# Designing a minibinder for Arabidopsis translation initiation factor 3 subunit I

Target sequence: MAAYLLLALLNWSLIDSVSRSIESVYVQEDSVRTSKEMEIKTSPEEDWFSVVQHESGHFLVGYLLGVLPRHYEIPTLEAVRQNVSNVTGRVEFVGFEFLKQLMKDDVDGQMNQGNISSKTLNNFSCVILGGMVTEHILFGYSEGLYSDIVKLNDVLRWLGFTESEKEAHIKWAVSNTVSLLHSHKEARVSLAETMAKAKPISTCIEAIESAISTHQI

Starting binder: MSIDYDDLLDDVEDVDDILDAIDDLDPNDKDDVLDFIEALIAELGIESSMMLIYRMYINLIENGELTPERNAKFVAVYFYLMEKRGEQ

The two are predicted to dock like this:
């Protein structure tokens, strides 16, 4: 009884933190642009660690929801140290590539081509937020990662959501993604370590499954 | 571990026949893909079908056997399996 109440309160606090971060992004777009350079006093190792964690969030949420990870890239620490260009990681998903193609090839503009089920949309939405939510879990904030919100907005706009519907959907997706990542912390940590070593996807999946099995026992 | 729970992979003796069927698909013909998926679901159920397609896809990637043509076919199959699951 008490443990369930404590977990609920912790999830609410985390959901509030993520929601405030998203709201801050929208307020900045609608108000006077105040460019406050954040004095980022992080080492390349800390930056690299953040990238690894962010991408592990995407990967894990995708795997758990059946949105199939097909490829991932983690920059080397050396590439981060050199800081020559936009050095970042990524995770590619089977469903996302097909969806992106549908969005580009939608010659009808609104007919049967753009329809996806609400369950698939819900799953995609959680995967898109997986990186940002992981950063909030680990660091209490997510800096410079507005791309997750922009991607989700683009999908929702393509589907014809009103601004009110977008806000409601994003709030739901944050809550669900927080719950998923909070419940599978050990799996994400094991996955992140495996991804950091650039292991094949099958090895990454084994790390997830092994952690899930151990946790349930 | 997941293999221990996936009796489907152990029971499907004709994975090569399924791959041959996928290789014959036109990924741009939605009805062709849906007909294949309906047959697969009827035999294995939706969750087992998704797991089978996923494991086949990953194996092709890791063995260097995923051509651009195969990729288009698997991507279409998996996407419409996801849609089918979402309709239930």
């Amino acid at each position: 009884m008490a443990a369930y109440l404590l977990l609920a309160l912790l999830n609410w606090s985390l959901i509030d933190s993520v929601s405030r971060s998203i709201e801050s992004v929208y307020v900045q777009e609608d108000s006077v642009r105040t460019s406050k350079e954040m004095e980022i006093k992080t080492s390349p190792e800390e930056d690299w660690f953040s990238v690894v964690q962010h991408e592990s969030g995407h990967f894990l949420v995708g795997y758990l929801l059946g949105v199939l990870p097909r490829h991932y890239e983690i920059p080397t620490l050396e590439a981060v140290r050199q800081n020559v260009s936009n050095v970042t990681g990524r995770v590619e998903f089977v469903g996302f590539e097909f969806l992106k193609q549908l969005m580009k090839d939608d010659v009808d503009g609104q007919m049967n081509q753009g329809n996806i089920s609400s369950k698939t949309l819900n799953n995609f939405s959680c995967v898109i937020l997986g990186g940002m939510v992981t950063e909030h879990i680990l660091f209490g904030y997510s800096e410079g990662l507005y791309s997750d919100i922009v991607k989700l907005n683009d999908v929702l706009r393509w589907l014809g959501f009103t601004e009110s519907e977008k806000e409601a959907h994003i709030k739901w997706a944050v809550s669900n993604t927080v719950s998923l990542l909070h419940s599978h912390k050990e799996a994400r940590v094991s996955l992140a370590e495996t991804m950091a070593k650039a292991k094949p996807i099958s090895t990454c999946i084994e790390a997830i499954e092994s952690a899930i099995s151990t946790h349930q026992i | 571990m997941s293999i221990d729970y996936d009796d489907l992979l152990d029971d499907v003796e004709d994975v090569d026949d399924i791959l041959d069927a996928i290789d014959d698909l036109d990924p741009n013909d939605k009805d062709d893909v849906l007909d294949f998926i309906e047959a697969l679901i009827a035999e294995l159920g939706i969750e087992s079908s998704m797991m089978l397609i996923y494991r086949m896809y990953i194996n092709l990637i890791e063995n260097g056997e995923l051509t651009p043509e195969r990729n288009a076919k698997f991507v279409a199959v998996y996407f419409y399996l996801m849609e089918k699951r979402g309709e239930q």

Every structure and binding effect described here is a computational prediction, not a measurement.

## Helices 4 and 5 of the binder

Does Glu83Ser disrupt association with the target? The binder's Glu83 lies against target Ile116 and Ser117 and hydrogen-bonds to Thr120 and the Ser117 backbone. Yes, predicted association is disrupted. Serine only grazes target Asn115 and is probably too short to reach those partners. The starting design remains the parent sequence, which changes only when a variant outperforms it.

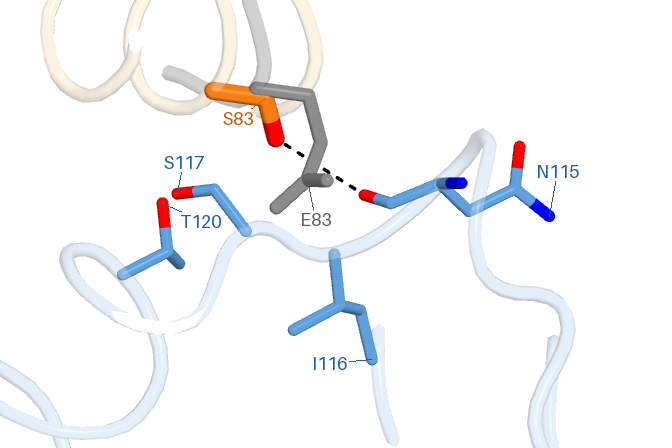
Glu83Ser near target Ile116, Ser117 and Thr120, with the old side chain gray, the new one orange and target residues blue. In every panel, a dashed line is a polar contact in that particular model; some don't hold up in repeat predictions, and the text doesn't count them.

Is the Tyr54Glu variant predicted to bind more strongly? Tyr54, in helix 4, rests against target Leu68 and Ile205. No, it appears to bind far more weakly. No reliable bound arrangement emerges, plausibly because a charge replaces an aromatic ring on a hydrophobic patch.

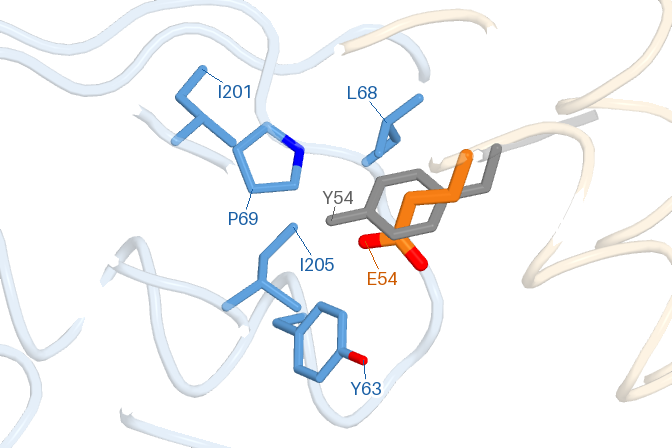
Tyr54Glu near target Leu68 and Ile205.

Does Phe79Asn leave affinity intact? Phe79, in helix 5, nestles among target Phe98, Leu102 and Phe124. No, predicted affinity drops. Asparagine only skims target Val94, Gly95 and Glu97, and the binder shifts, losing other contacts with both target phenylalanines. The large nonpolar ring seems to anchor this helix.

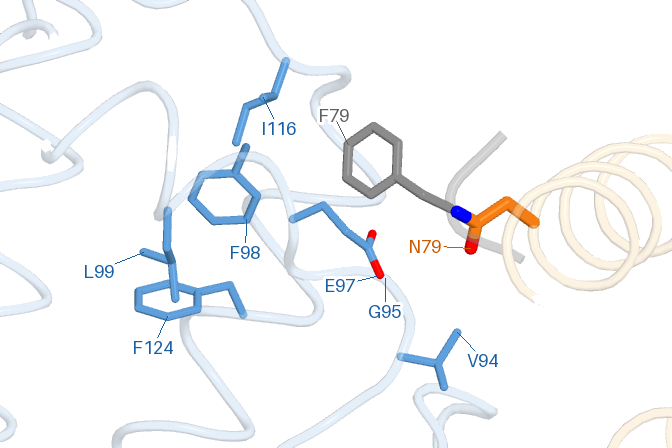
Phe79Asn near target Val94, Phe98 and Phe124.

What is the binding outcome of Ile58Val/Glu62Asp? In helix 4, Ile58 touches target Ile201, while Glu62 hydrogen-bonds to the side chain and backbone of target Ser202. A predicted reduction. Valine touches both target residues, but aspartate loses the backbone bond. Either shortening could be responsible.

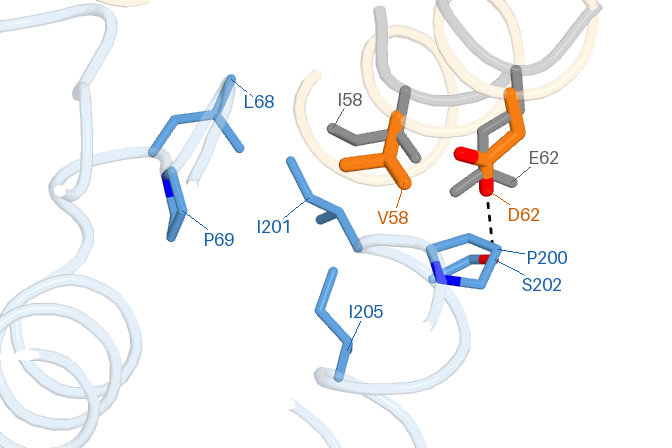
Ile58Val/Glu62Asp near target Ile201 and Ser202.

Does Tyr54Phe/Tyr78Arg disrupt association? Both tyrosines contact target Leu68; Tyr54 also meets target Ile205, while Tyr78 meets Val94 and hydrogen-bonds to the Gly66 backbone. Yes, predicted association is severely disrupted, leaving the binder's placement uncertain. Arginine may suit this nonpolar surface poorly, but the loss of Tyr54's hydroxyl could also matter.

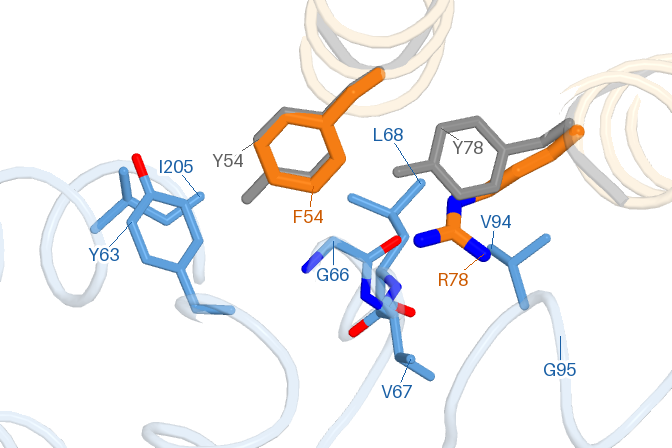
Tyr54Phe/Tyr78Arg laid onto the parent's pose, near target Gly66, Leu68, Val94 and Ile205.

Is Tyr78Trp predicted to strengthen binding? Tyr78 covers target Leu68 and Val94 while bonding to the Gly66 backbone. No, the variant appears to bind more weakly. Tryptophan keeps all these interactions and also presses against Gly66, so the contacts do not explain the decline.

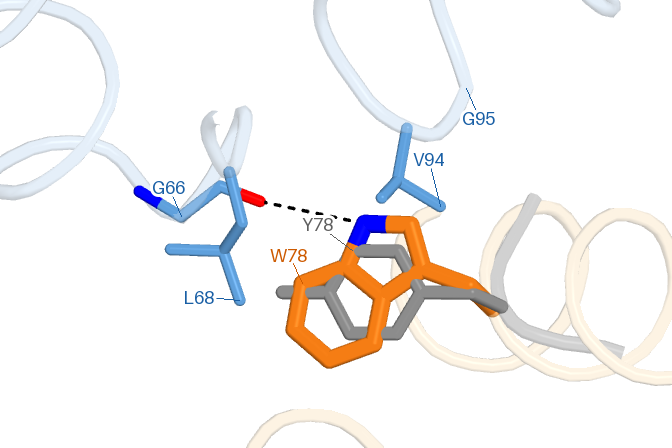
Tyr78Trp near target Gly66, Leu68 and Val94.

Does Glu62Leu/Glu83Asp leave affinity intact? Glu62 hydrogen-bonds to target Ser202, and Glu83 to target Ser117 and Thr120. No, predicted affinity drops sharply, and no dependable complex is modelled. Leucine's side chain cannot hydrogen-bond and aspartate has less reach, so both polar attachments may suffer; their separate effects are unknown.

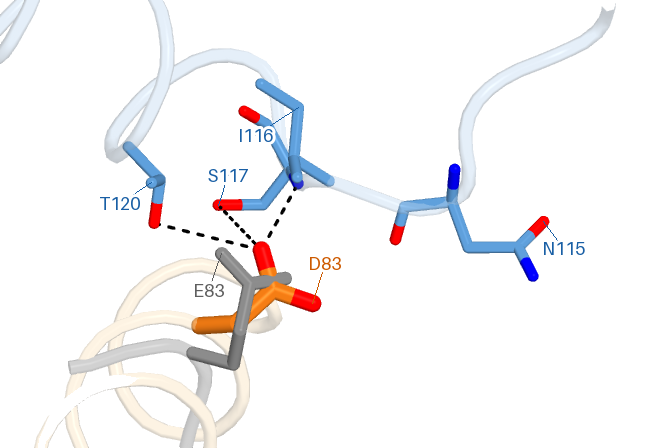
Glu83Asp near target Ser117 and Thr120.

What does Met82Val do to binding? Met82, in helix 5, reaches target Val67 and Phe124. The prediction is a reduction. Valine merely brushes target Gly66 and Thr120, suggesting that a short, branched side chain cannot span the gap.

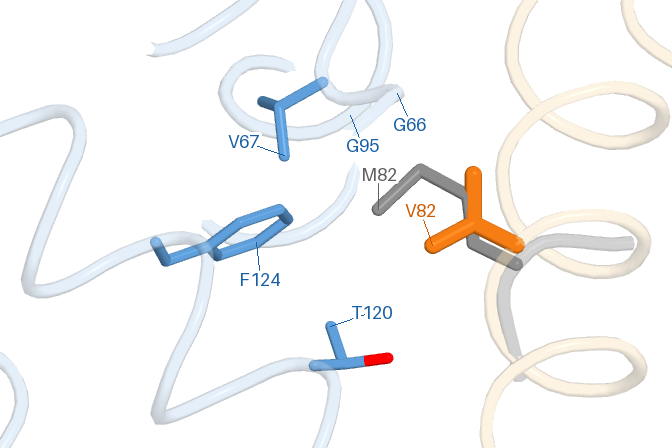
Met82Val near target Gly66, Val67, Thr120 and Phe124.

Does Tyr54Val disrupt association? The tyrosine bridges target Leu68 and Ile205. Yes, predicted association is badly disrupted, with no trustworthy docking position. Since valine fares poorly as glutamate does, being nonpolar is apparently not enough, and the site probably needs the ring's size and shape.

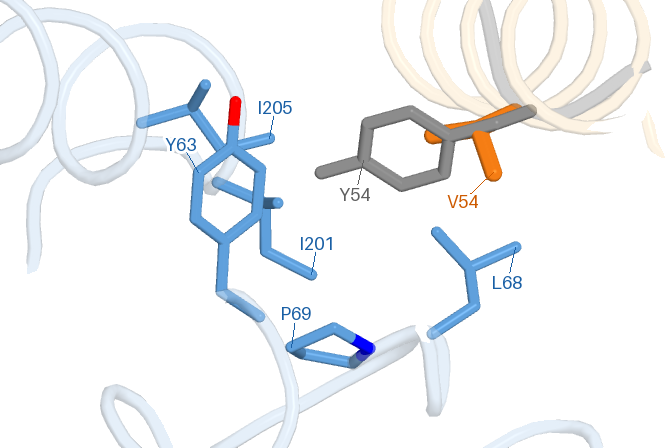
Tyr54Val laid onto the parent's pose, near target Leu68 and Ile205.

## The binder's ends and the Phe98–Phe124 patch of the target

Is the Gly86Thr variant predicted to bind more strongly? Gly86, late in helix 5, makes only glancing contact with target Lys119. No, it appears weaker. Threonine leans on Lys119 and hydrogen-bonds to target Ser117, but binder Arg85 loses its bond to the target's Leu65 backbone. The branched side chain may unsettle the helix end.

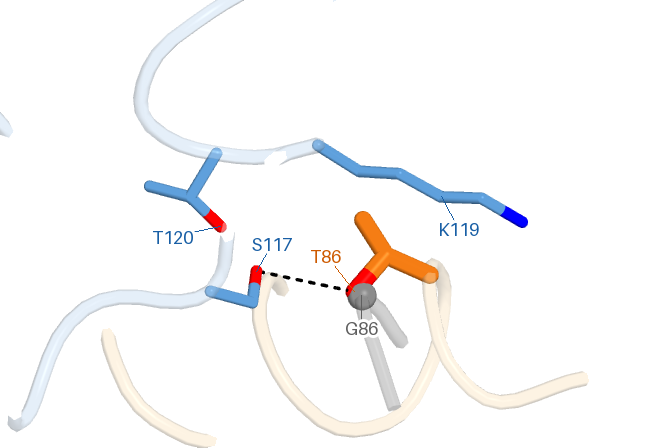
Gly86Thr near target Ser117 and Lys119.

Does Ser2Asp leave affinity intact? Ser2, in the binder's N-terminal loop, lightly brushes target Glu209. Predicted affinity actually increases. Aspartate hydrogen-bonds to target Ser213, and binder Glu62 gains a bond to the target's Ile201 backbone, which together may steady the complex. Ser2Asp joins the parent sequence.

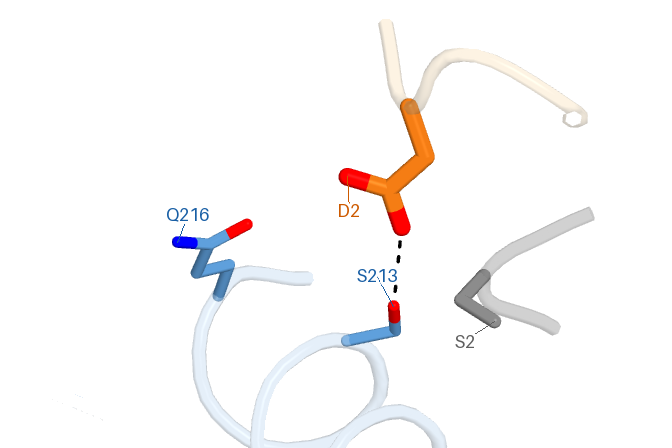
Ser2Asp near target Ser213 and Gln216, with the old binder laid onto the new pose.

What is the binding outcome of Met82Ile? The methionine contacts target Val67 and Phe124. A predicted reduction. Isoleucine rests on target Thr120 instead, and Glu62 loses its new backbone bond, although binder Val75 and Ala76 gain contacts. As with valine, branching seems a poor substitute for methionine's flexible reach.

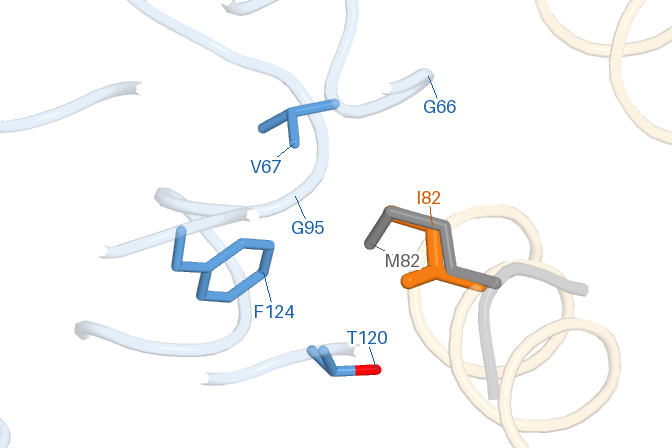
Met82Ile near target Val67, Thr120 and Phe124.

Does Phe79Trp disrupt association? In the current parent, Phe79 sits firmly against only target Phe98. No, association is predicted to be promoted. Tryptophan contacts target Gly95, Phe98, Leu102, Ile116 and Phe124, while contacts elsewhere rearrange. The larger ring probably fills this hydrophobic pocket more completely, the reverse of asparagine. Phe79Trp is carried forward.

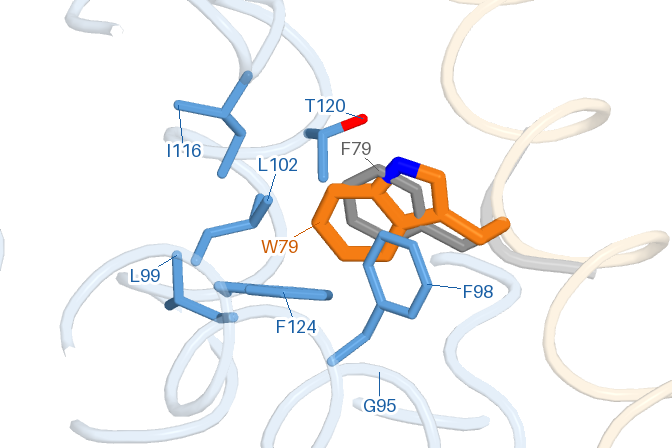
Phe79Trp among target Gly95, Phe98, Leu102, Ile116 and Phe124.

## Helix 5 and its neighbours

Is the Ile61Phe/Glu83Arg variant predicted to bind more strongly? Ile61, in helix 4, touches target Arg70, while Glu83 lies against target Ile116 and bonds to Ser117 and Thr120. No, it appears far weaker, and its position on the target is unresolved. Arginine cannot accept hydrogen bonds as glutamate does, though crowding by phenylalanine may also contribute.

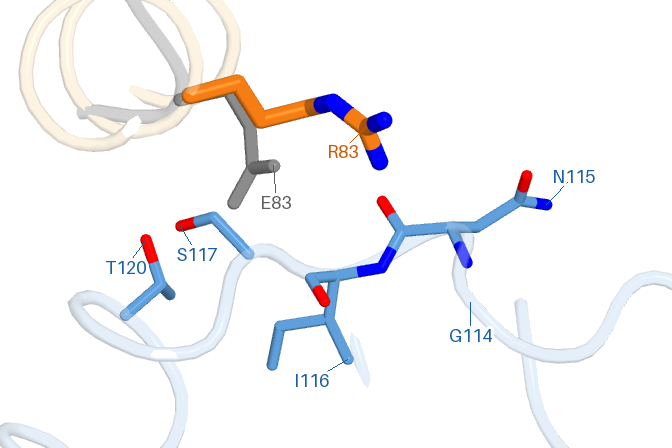
Glu83Arg laid onto the parent's pose, near target Ile116, Ser117 and Thr120.

Does Gly86Ala leave affinity intact? The glycine just skirts target Ser117 and Lys119. Yes, predicted affinity is intact. Alanine touches Lys119 and hydrogen-bonds to it through its own backbone, while binder Ile61 loses contact with target Arg70. A small, helix-friendly residue seems easier to accommodate than threonine, but brings no clear gain, so the parent stays.

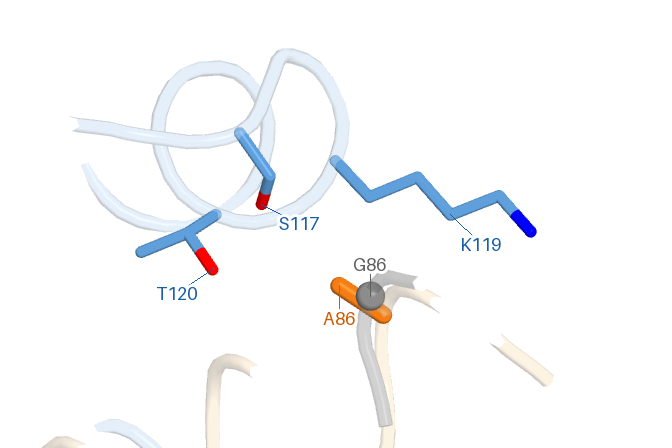
Gly86Ala near target Ser117 and Lys119.

What does Arg55Lys/Met82Arg do to binding? Arg55, in helix 4, only grazes target Tyr63 and Glu209, while Met82 rests against target Phe124. The prediction is a large reduction, with no credible bound arrangement. A charge at the nonpolar site of Met82 is the likelier cause, though neither replacement is tested alone.

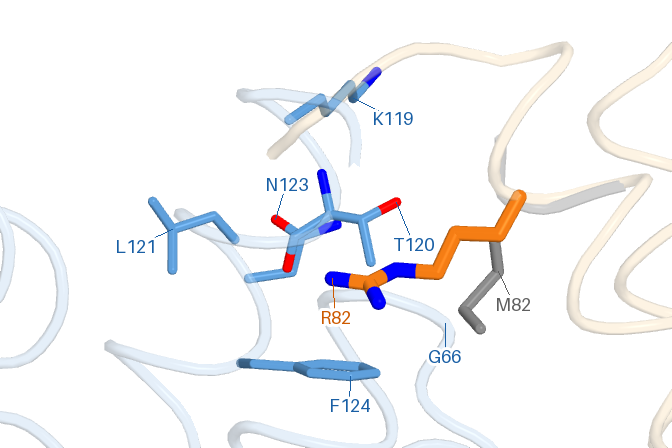
Met82Arg laid onto the parent's pose, near target Thr120 and Phe124.

Does Tyr80Phe disrupt association? In this parent, Tyr80 has only slight contact with target Phe98. No, predicted association is essentially unaffected. Phenylalanine makes the same faint contact, suggesting that the hydroxyl contributes little. The parent keeps its tyrosine.

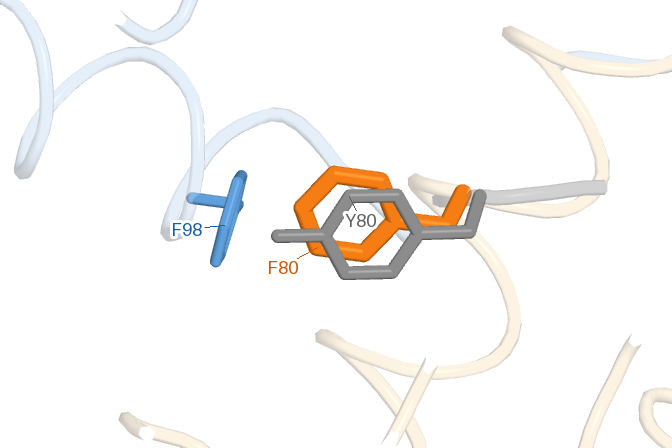
Tyr80Phe beside target Phe98.

Is the Arg70Gln/Gly86Ala variant predicted to bind more strongly? The binder's own Arg70, in helix 5, has no persistent target contact, and Gly86 skirts target Ser117 and Lys119. Yes, it appears to bind more strongly. Alanine rests against Lys119, while glutamine makes no lasting contact either. Because Gly86Ala alone makes little difference, the gain presumably comes from Arg70Gln or the combination, and the contacts do not reveal how. Both replacements are kept.

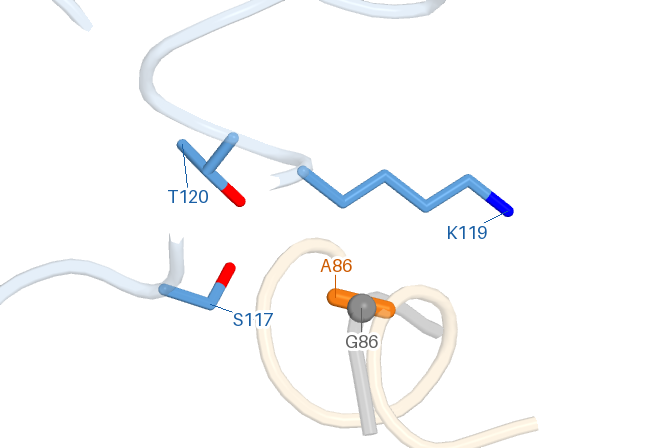
Gly86Ala near target Ser117, Lys119 and Thr120.

## What the target asks of a binder

The best design carries Ser2Asp/Arg70Gln/Phe79Trp/Gly86Ala. It has a confidently modelled interface and is predicted to bind far better than the starting design.

Final binder: MDIDYDDLLDDVEDVDDILDAIDDLDPNDKDDVLDFIEALIAELGIESSMMLIYRMYINLIENGELTPEQNAKFVAVYWYLMEKRAEQ

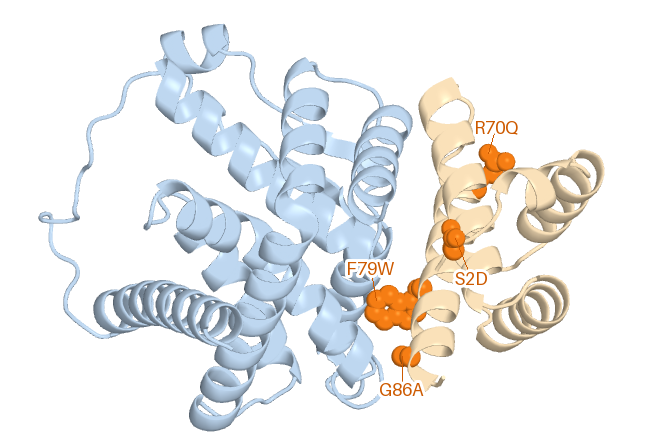
The final complex, with the target pale blue, the binder pale orange and side chains that differ from the start as orange spheres.

The predictions favor a hydrophobic, largely aromatic core on helices 4 and 5. Tryptophan suits binder position 79, where it meets target Gly95, Phe98, Leu99, Leu102, Ile116 and Phe124. Tyrosine is preferred at 54, against target Leu68 and Ile205 and bonded to the Pro69 backbone, and at 78, against target Leu68 and Val94 and bonded to the Gly66 backbone. Position 82 favors flexible methionine reaching target Phe124.

Around this core, the predictions favor glutamate at 83, bonding to target Ser117 and Thr120, and probably at 62, bonding to target Ile201 and Ser202, although 62 is changed only in paired replacements. Aspartate is favored at 2, and glutamine at 70 together with alanine at 86. Position 80 accepts tyrosine or phenylalanine. Binder Tyr57 and Arg85 bond to target Arg70 and the Leu65 backbone, respectively, but their importance is untested.

The predictions argue against small or charged side chains in the core, shortening Glu83, and branched residues at 82 or 86. Extra bulk pays off at 79 but not at 78, and an added contact alone does not guarantee stronger predicted binding.